Designing a minibinder against an Oesophagostomum dentatum oxidoreductase domain

The surface covered by this 89-residue binder was a largely hydrophobic stretch of β-sheet and an adjoining helix, with charged residues around the rim. It belongs to an NADP-dependent oxidoreductase domain-containing protein from Oesophagostomum dentatum. All structures and binding effects here were predicted, and none was measured.

Target: MWSKIRTSLSINETELTAVLNAALDNGYRLIDTAYLYGNEAIIGKTLKDYFKTGKLKREDVFITTKLPPSAHAPEDVEKCVDIQLKALQVDYIDLYLIHAPMPFQVFN

Starting binder: EERRYRFRFNDDGRDRVFELVLDDDGRLVDVEEVDGDDEDDERYDELLPILKPRVRGPVVIRADDLVVFASEPPTDDRLDAVAAVLADL

Structure prediction before any mutation:
Amino acid sequence: MWSKIRTSLSINETELTAVLNAALDNGYRLIDTAYLYGNEAIIGKTLKDYFKTGKLKREDVFITTKLPPSAHAPEDVEKCVDIQLKALQVDYIDLYLIHAPMPFQVFN
Amino acid sequence: EERRYRFRFNDDGRDRVFELVLDDDGRLVDVEEVDGDDEDDERYDELLPILKPRVRGPVVIRADDLVVFASEPPTDDRLDAVAAVLADL
Repeated sequence: MWSKIRTSLSINETELTAVLNAALDNGYRLIDTAYLYGNEAIIGKTLKDYFKTGKLKREDVFITTKLPPSAHAPEDVEKCVDIQLKALQVDYIDLYLIHAPMPFQVFN
Repeated sequence: EERRYRFRFNDDGRDRVFELVLDDDGRLVDVEEVDGDDEDDERYDELLPILKPRVRGPVVIRADDLVVFASEPPTDDRLDAVAAVLADL
């Protein structure tokens, strides 16, 4: 059973790093982020320490992220996913979400 | 109400289609292989060559009762992870 780390808040780097460390140290392995959250580099930096020290292997962690709704053309999708991989400092994503052609959600 | 997702994976030129059913609480209550139609998803076909080397699991293009494509068959463990993500959409 996967315990999920939701990273969607506008939390500063120090707070997000602390949340990630606490969750990972306590068996959380599913990371839920998105391009628009602006936090992928913080997540990547944190995960890199776990991978370098051998506390976790890349395959122990399930990374899900999302394409921004503004990226539609195949070349834009390619640019975005490469930016995300670079920020996350990983070679692959486990689950990638692409919104329908309409904006993902309009509330209010 | 139930949300349904279809995902397609291309196994060496052969498409296989699965349907995931989530209940109102976002729990995965059914997964079954269904007959593949000649259903054309130009968006998935267009993006598959770009995403296949970069994503090791399913790509979710639509969130509701939409078609979902995967690059490889998911294990039960990965299906639980997928359902956990989709429940929050």

Substitutions were always in the binder, and each round was compared with the baseline, the best design up to then.

Round 1. The predicted verdict on Val59Ile + Leu89Met was essentially unchanged binding, so the baseline stayed. In strand 4, Ile59 kept the target's Ile98 but left Tyr96, while Met89 at the binder's tail let go of Leu97. Neither lost contact seemed essential.

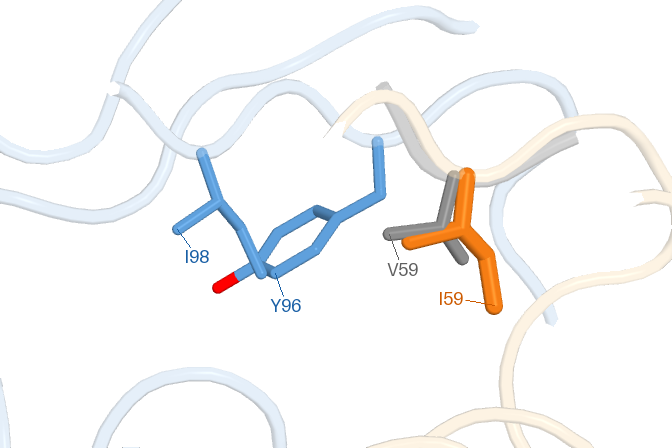
Val59Ile beside target Tyr96 and Ile98, with the old side chain gray, the new one orange and target residues blue. Each close-up shows one of several predicted models, with close polar atoms joined by dashes; the discussion ignores those that don't recur across predictions.

Round 2. With Pro53Asn + Val55Tyr + Val82Met + Leu89Tyr, modelled binding weakened, and the set was dropped. Loop residue 55 traded the target's Ile93 and Tyr96 for Val81 and Leu85, and Met82 in helix 2 swapped Leu95 for Phe62. The whole binder shifted, possibly to accommodate the bulkier side chains.

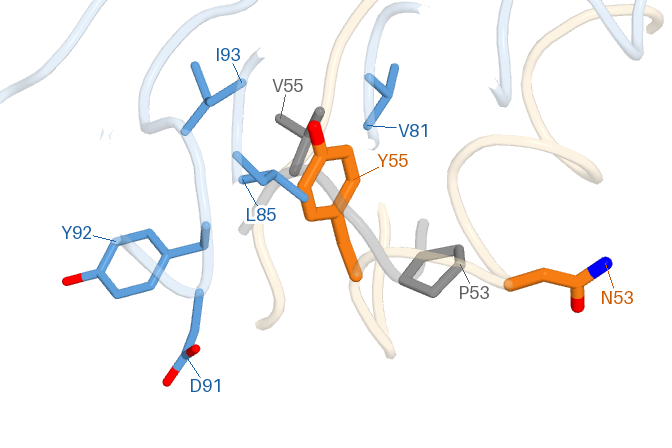
Val55Tyr and Pro53Asn near target Val81, Leu85, Asp91 and Ile93, with the old binder laid onto the new pose.

Round 3. Set against the baseline, Glu46Arg + Ile50Arg + Gly57Leu + Pro58Ala was about equal in predicted binding and was not kept. Both helix 1 positions lost the target's Pro74, though Arg50 formed a salt bridge with Glu78. In strand 4, Leu57 gained backbone hydrogen bonds to Asp94 and Tyr96 as Ala58 loosened, so gains may have offset losses.

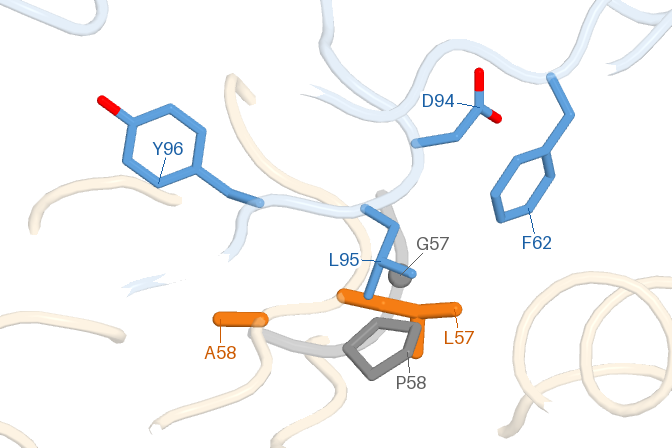
Gly57Leu and Pro58Ala beside target Asp94, Leu95 and Tyr96.

Round 4. Pro58Leu + Val60Ile was predicted to enhance affinity and became the baseline. Leu58 packed on the target's Tyr96 and Ile98, Gly57 took over the backbone bonding to Tyr96, and Ile60 only grazed Ile98 and Ala100. Strand 4 apparently changed register, perhaps helped by removing proline, which lacks the backbone NH used in sheet pairing.

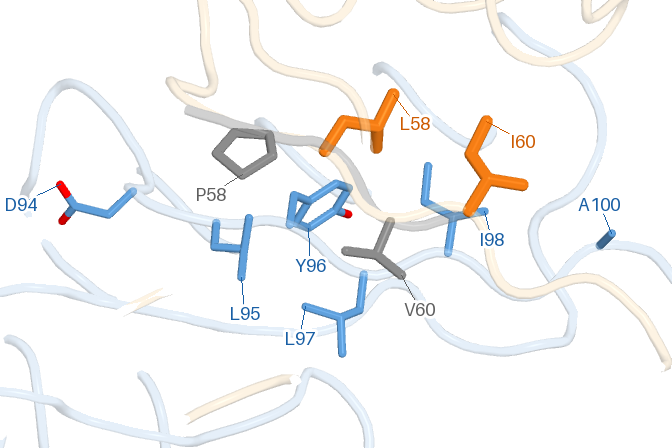
Pro58Leu and Val60Ile along target residues Asp94 to Ile98 and Ala100.

Round 5. The computed verdict on Arg56His + Val85Ala was reduced binding, so both were discarded. In helix 2, Val85 had touched the target's Leu30, Thr64, Leu95 and Leu97, of which alanine reached only Leu30. Loop residue 56 also lost Asp94, and either loss could have contributed.

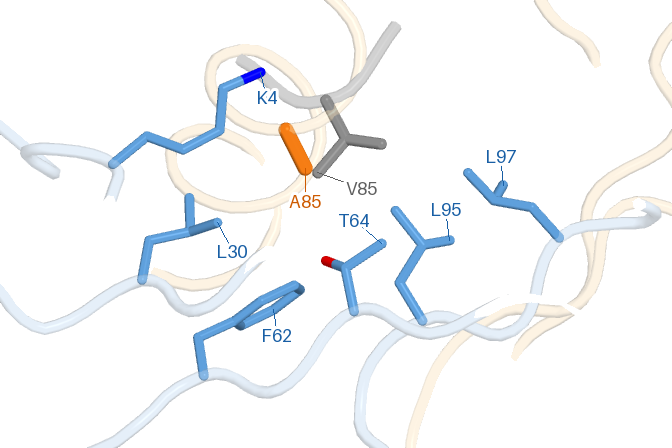
Val85Ala among target Leu30, Thr64, Leu95 and Leu97.

Round 6. With Glu46Arg + Leu47Gly, predicted binding fell sharply, and the baseline stood. Both helix 1 positions lost the target's Pro74, and position 47 also lost Val77. Since Arg46 had been tolerated in round 3, glycine was the likelier cause, as it removes hydrophobic packing and destabilizes helices.

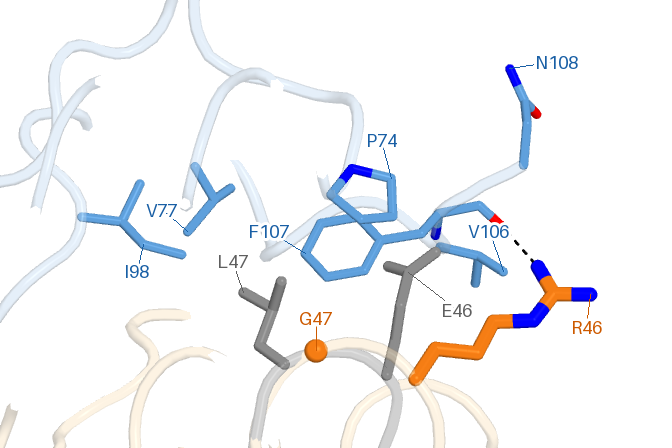
Leu47Gly and Glu46Arg near target Pro74, Val77 and Ile98.

Round 7. The Arg43Gly + Val59Ala variant surpassed the baseline in predicted binding and replaced it. Loop residue 43 gave up its hydrogen bond to the backbone of the target's His72. Ala59 kept valine's packing on Leu95 and Leu97 and its backbone bonds to Tyr96 and Ile98. These contacts did not explain the gain.

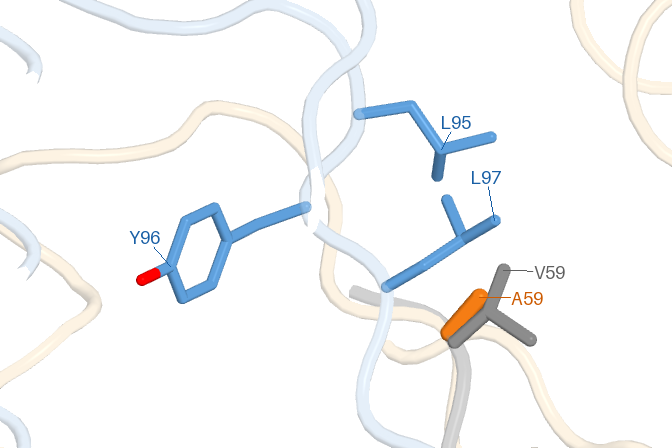
Val59Ala beside target Leu95, Tyr96 and Leu97.

Round 8. Ile60Val + Ala84Val came out affinity-neutral in the model and was left behind. Val60 drew back from the target's Ile98, while position 84 in helix 2 exchanged a hydrogen bond to Lys4 for packing on Lys4 and Leu30.

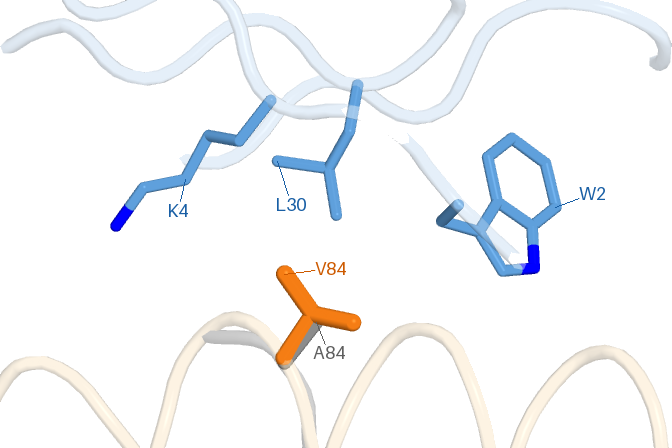
Ala84Val near target Trp2, Lys4 and Leu30.

Round 9. The predicted verdict on Glu46Leu + Leu47Phe + Val55Ile + Arg56Glu was greatly reduced binding, and none was kept. Contacts actually grew, with Leu46 reaching the target's Pro74 and Val106, and Phe47 adding Ile98 and Phe104. They did not explain the drop, although Glu56 placed a negative charge against the target's Asp94, a plausible penalty.

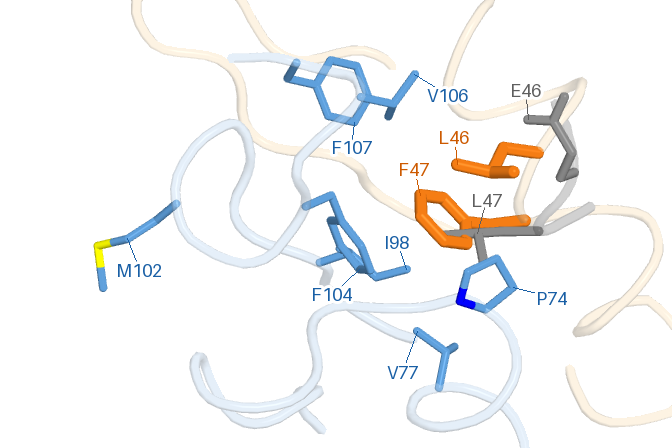
Leu47Phe and Glu46Leu near target Pro74, Ile98, Phe104 and Val106.

Round 10. With Tyr44Val + Arg78Lys, modelled binding weakened greatly, so the pair was dropped. Loop residue 44 lost its packing on the target's Ala100 and Met102. In helix 2, Lys78 lay on Phe62 without arginine's hydrogen bond to the Asp94 backbone. Keeping the charge may not have replaced the guanidinium group, but the two effects could not be separated.

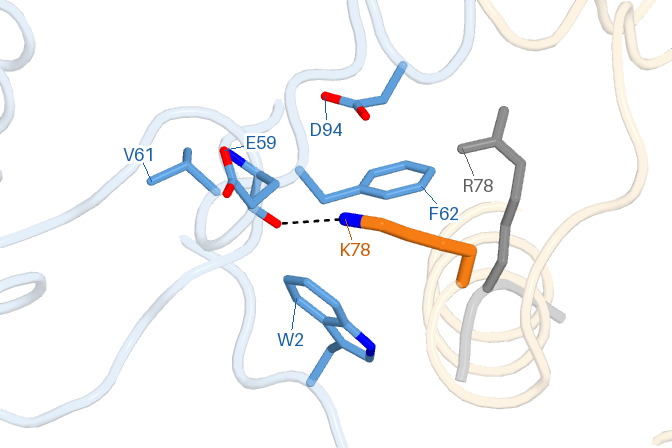
Arg78Lys near target Glu59, Phe62 and Asp94.

Round 11. Glu46Tyr + Asp88Tyr roughly matched the baseline in predicted binding and was not adopted. Tyr46 packed on the target's Pro74 and hydrogen-bonded to the His72 backbone. In helix 2, Tyr88 gave up salt bridges to Lys4 and Arg6 but removed a negative charge near Asp32, possibly an even trade.

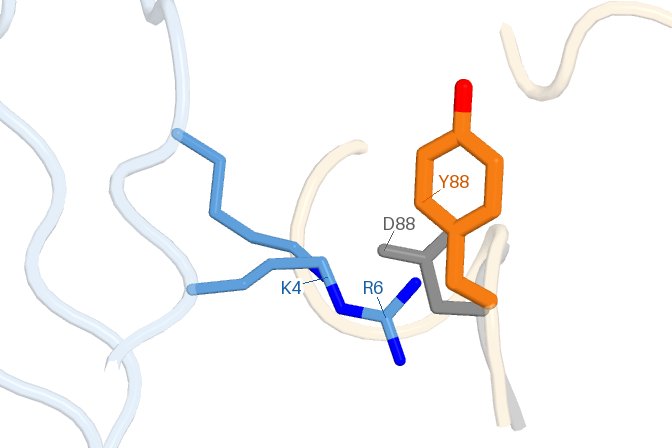
Asp88Tyr beside target Lys4 and Arg6.

Round 12. Leu51Phe + Val55Ile + Arg62Tyr + Ala81Leu was predicted to reduce affinity strongly and was discarded. In helix 1, Leu51 had bridged the target's Val77, Val81 and Tyr96, whereas the rigid phenyl ring touched only Val77, suggesting a poor fit. The other three substitutions added packing, but the binder's Asp77 lost its hydrogen bonds to Trp2.

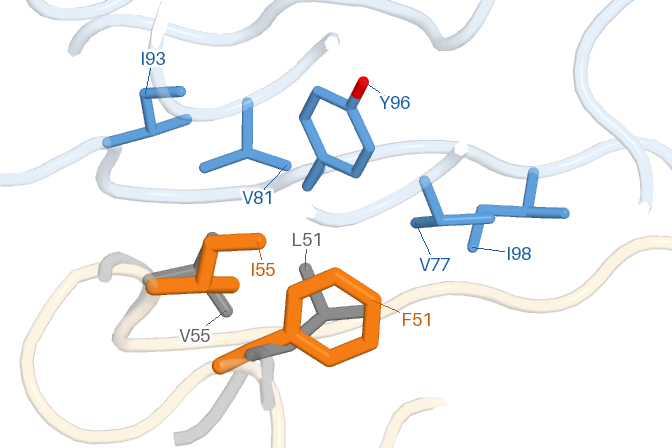
Leu51Phe and Val55Ile near target Val77, Val81 and Tyr96.

Round 13. The computed verdict on Arg27Gly + Glu46Asp was much weaker binding, leaving the baseline in place. Loop residue 27 lost the target's Met1, while Asp46 picked up Pro74. Such small changes hardly explained the result, though aspartate's poor helix propensity or a floppier loop might have mattered.

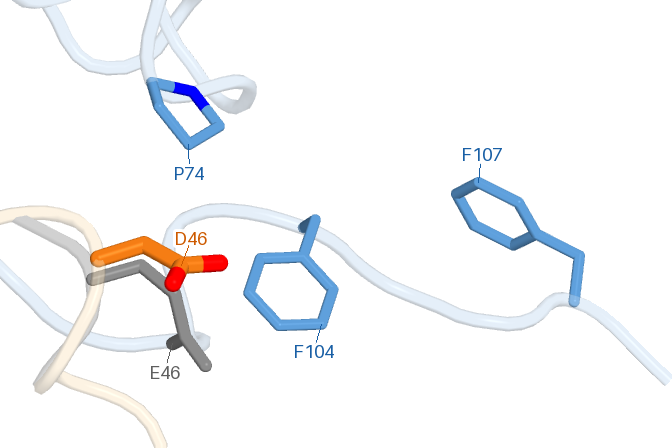
Glu46Asp near target Pro74, Phe104 and Phe107.

Round 14. With Gly57Trp + Ala59Leu + Ile61Gln + Val85Tyr, predicted binding improved, and all four were carried forward. Trp57 kept its backbone bonds and added packing on the target's Asp94 and Leu95, while Leu59 retained alanine's partners. Gln61 and Tyr85 both lost Leu97, but Gln61 stayed bonded to the Ile98 and Ala100 backbone and Tyr85 rested on Leu30, Thr64 and Leu95. Larger side chains may have covered the sheet more fully, though none was tested alone.

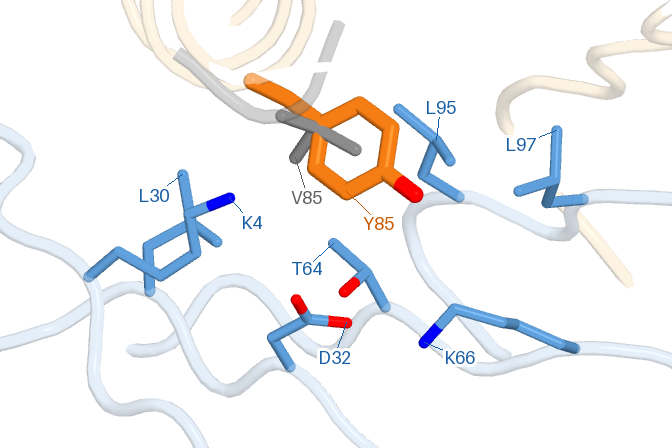
Val85Tyr among target Leu30, Thr64, Leu95 and Leu97.

Round 15. Against this baseline, Leu51Ala + Leu59Met + Asp77Gly + Tyr85Phe was far inferior in modelled binding and was dropped. Ala51 lost the target's Val77, Val81 and Tyr96, Met59 lost Leu97, and Gly77 in helix 2 stopped packing on Trp2. Phe85 kept tyrosine's partners, so the space vacated at 51 was a likelier cause.

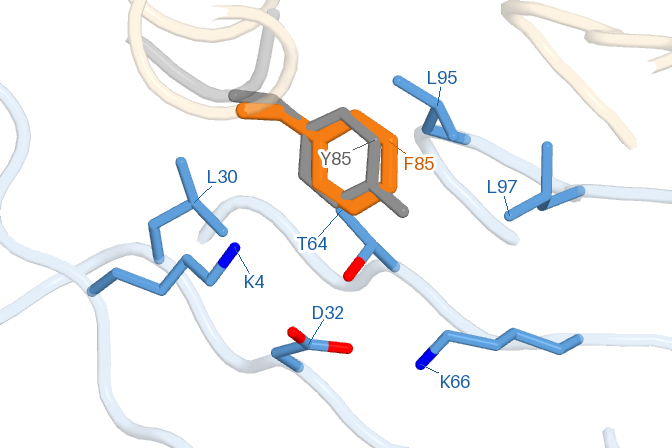
Tyr85Phe among target Leu30, Thr64 and Leu95.

Round 16. Ile50Arg + Ile60Val was predicted to lower affinity and was not kept. Arg50 traded the target's Pro74 for a salt bridge with Glu78, while the binder's Leu51 lost Val81 and Tyr96. Position 60 stayed marginal. Both substitutions had appeared in neutral rounds, so the cost probably depended on their surroundings.

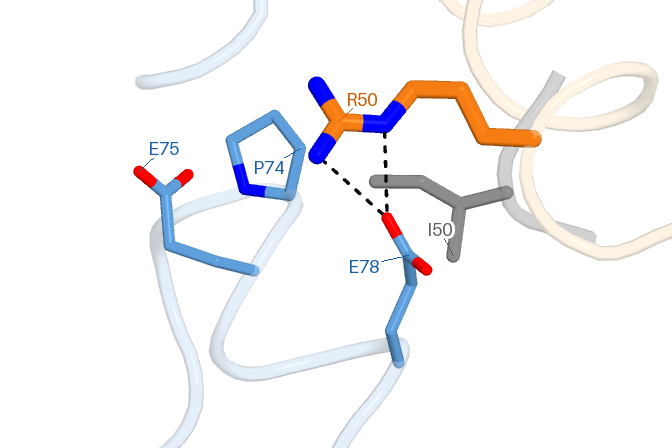
Ile50Arg near target Pro74, Glu75 and Glu78.

Round 17. The predicted verdict on Glu46Arg + Val55Ala + Leu58Glu + Ala84Glu was sharply reduced binding, and the baseline held. Arg46 moved from the target's Pro74 to Phe107, and Glu84 touched Trp2. Ala55 and Glu58 both lost their hold on Tyr96, and Glu58 also left Ile98. Shrinking one side chain and charging another probably suited this hydrophobic patch poorly.

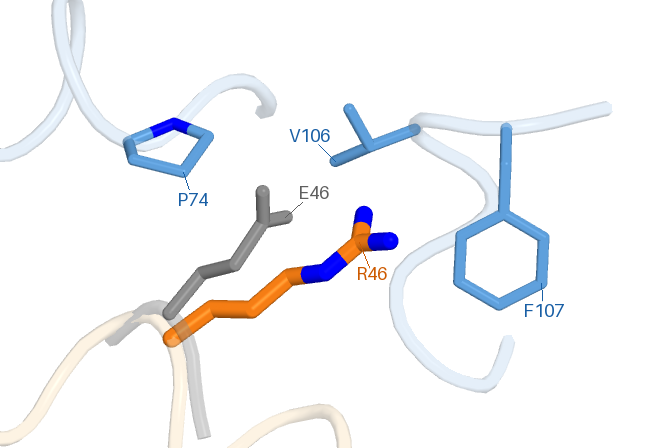
Glu46Arg near target Pro74, Val106 and Phe107.

The best design came from round 14 and was predicted to bind far better than the start, with a confidently modelled interface. It carried Arg43Gly + Gly57Trp + Pro58Leu + Val59Leu + Val60Ile + Ile61Gln + Val85Tyr.

Final binder: EERRYRFRFNDDGRDRVFELVLDDDGRLVDVEEVDGDDEDDEGYDELLPILKPRVRWLLIQRADDLVVFASEPPTDDRLDAVAAYLADL

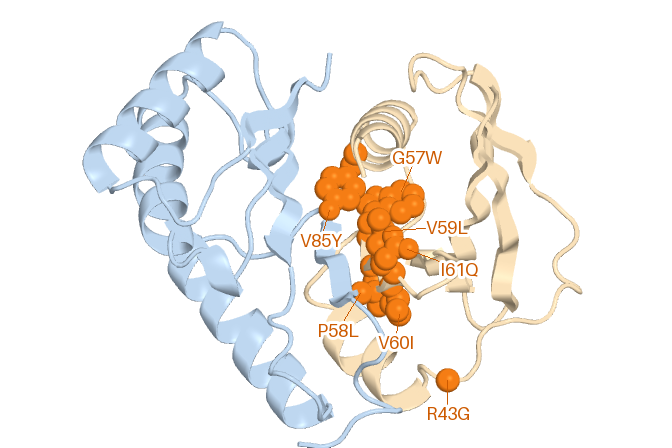
The final complex, with the target pale blue, the binder pale orange and side chains that differ from the start as orange spheres.

For this target, the predictions favored a binder strand paired with the backbone from Asp94 to Ala100, carrying tryptophan at 57 and leucine at 58 and 59, though alanine also served at 59. They favored leucines at binder positions 47 and 51 and valine at 55 over the patch formed by the target's Val77, Val81, Tyr96 and Ile98. Binder position 85 suited valine or tyrosine against Leu30, Thor64 and Leu95. At the rim, the best design kept Arg54 paired with the target's Glu78 and Asp82, Arg56 beside Asp94, Arg78 bonded to the Glu59 backbone, and Asp88 by Lys4 and Arg6, although that last pairing appeared replaceable.

The predictions argued against glycine, alanine or phenylalanine where tried at 47 and 51, against resizing Val55, and against acids at 56 or 58. All of these came in combinations, so the evidence against each was indirect. Extra contacts alone did not guarantee better predicted binding.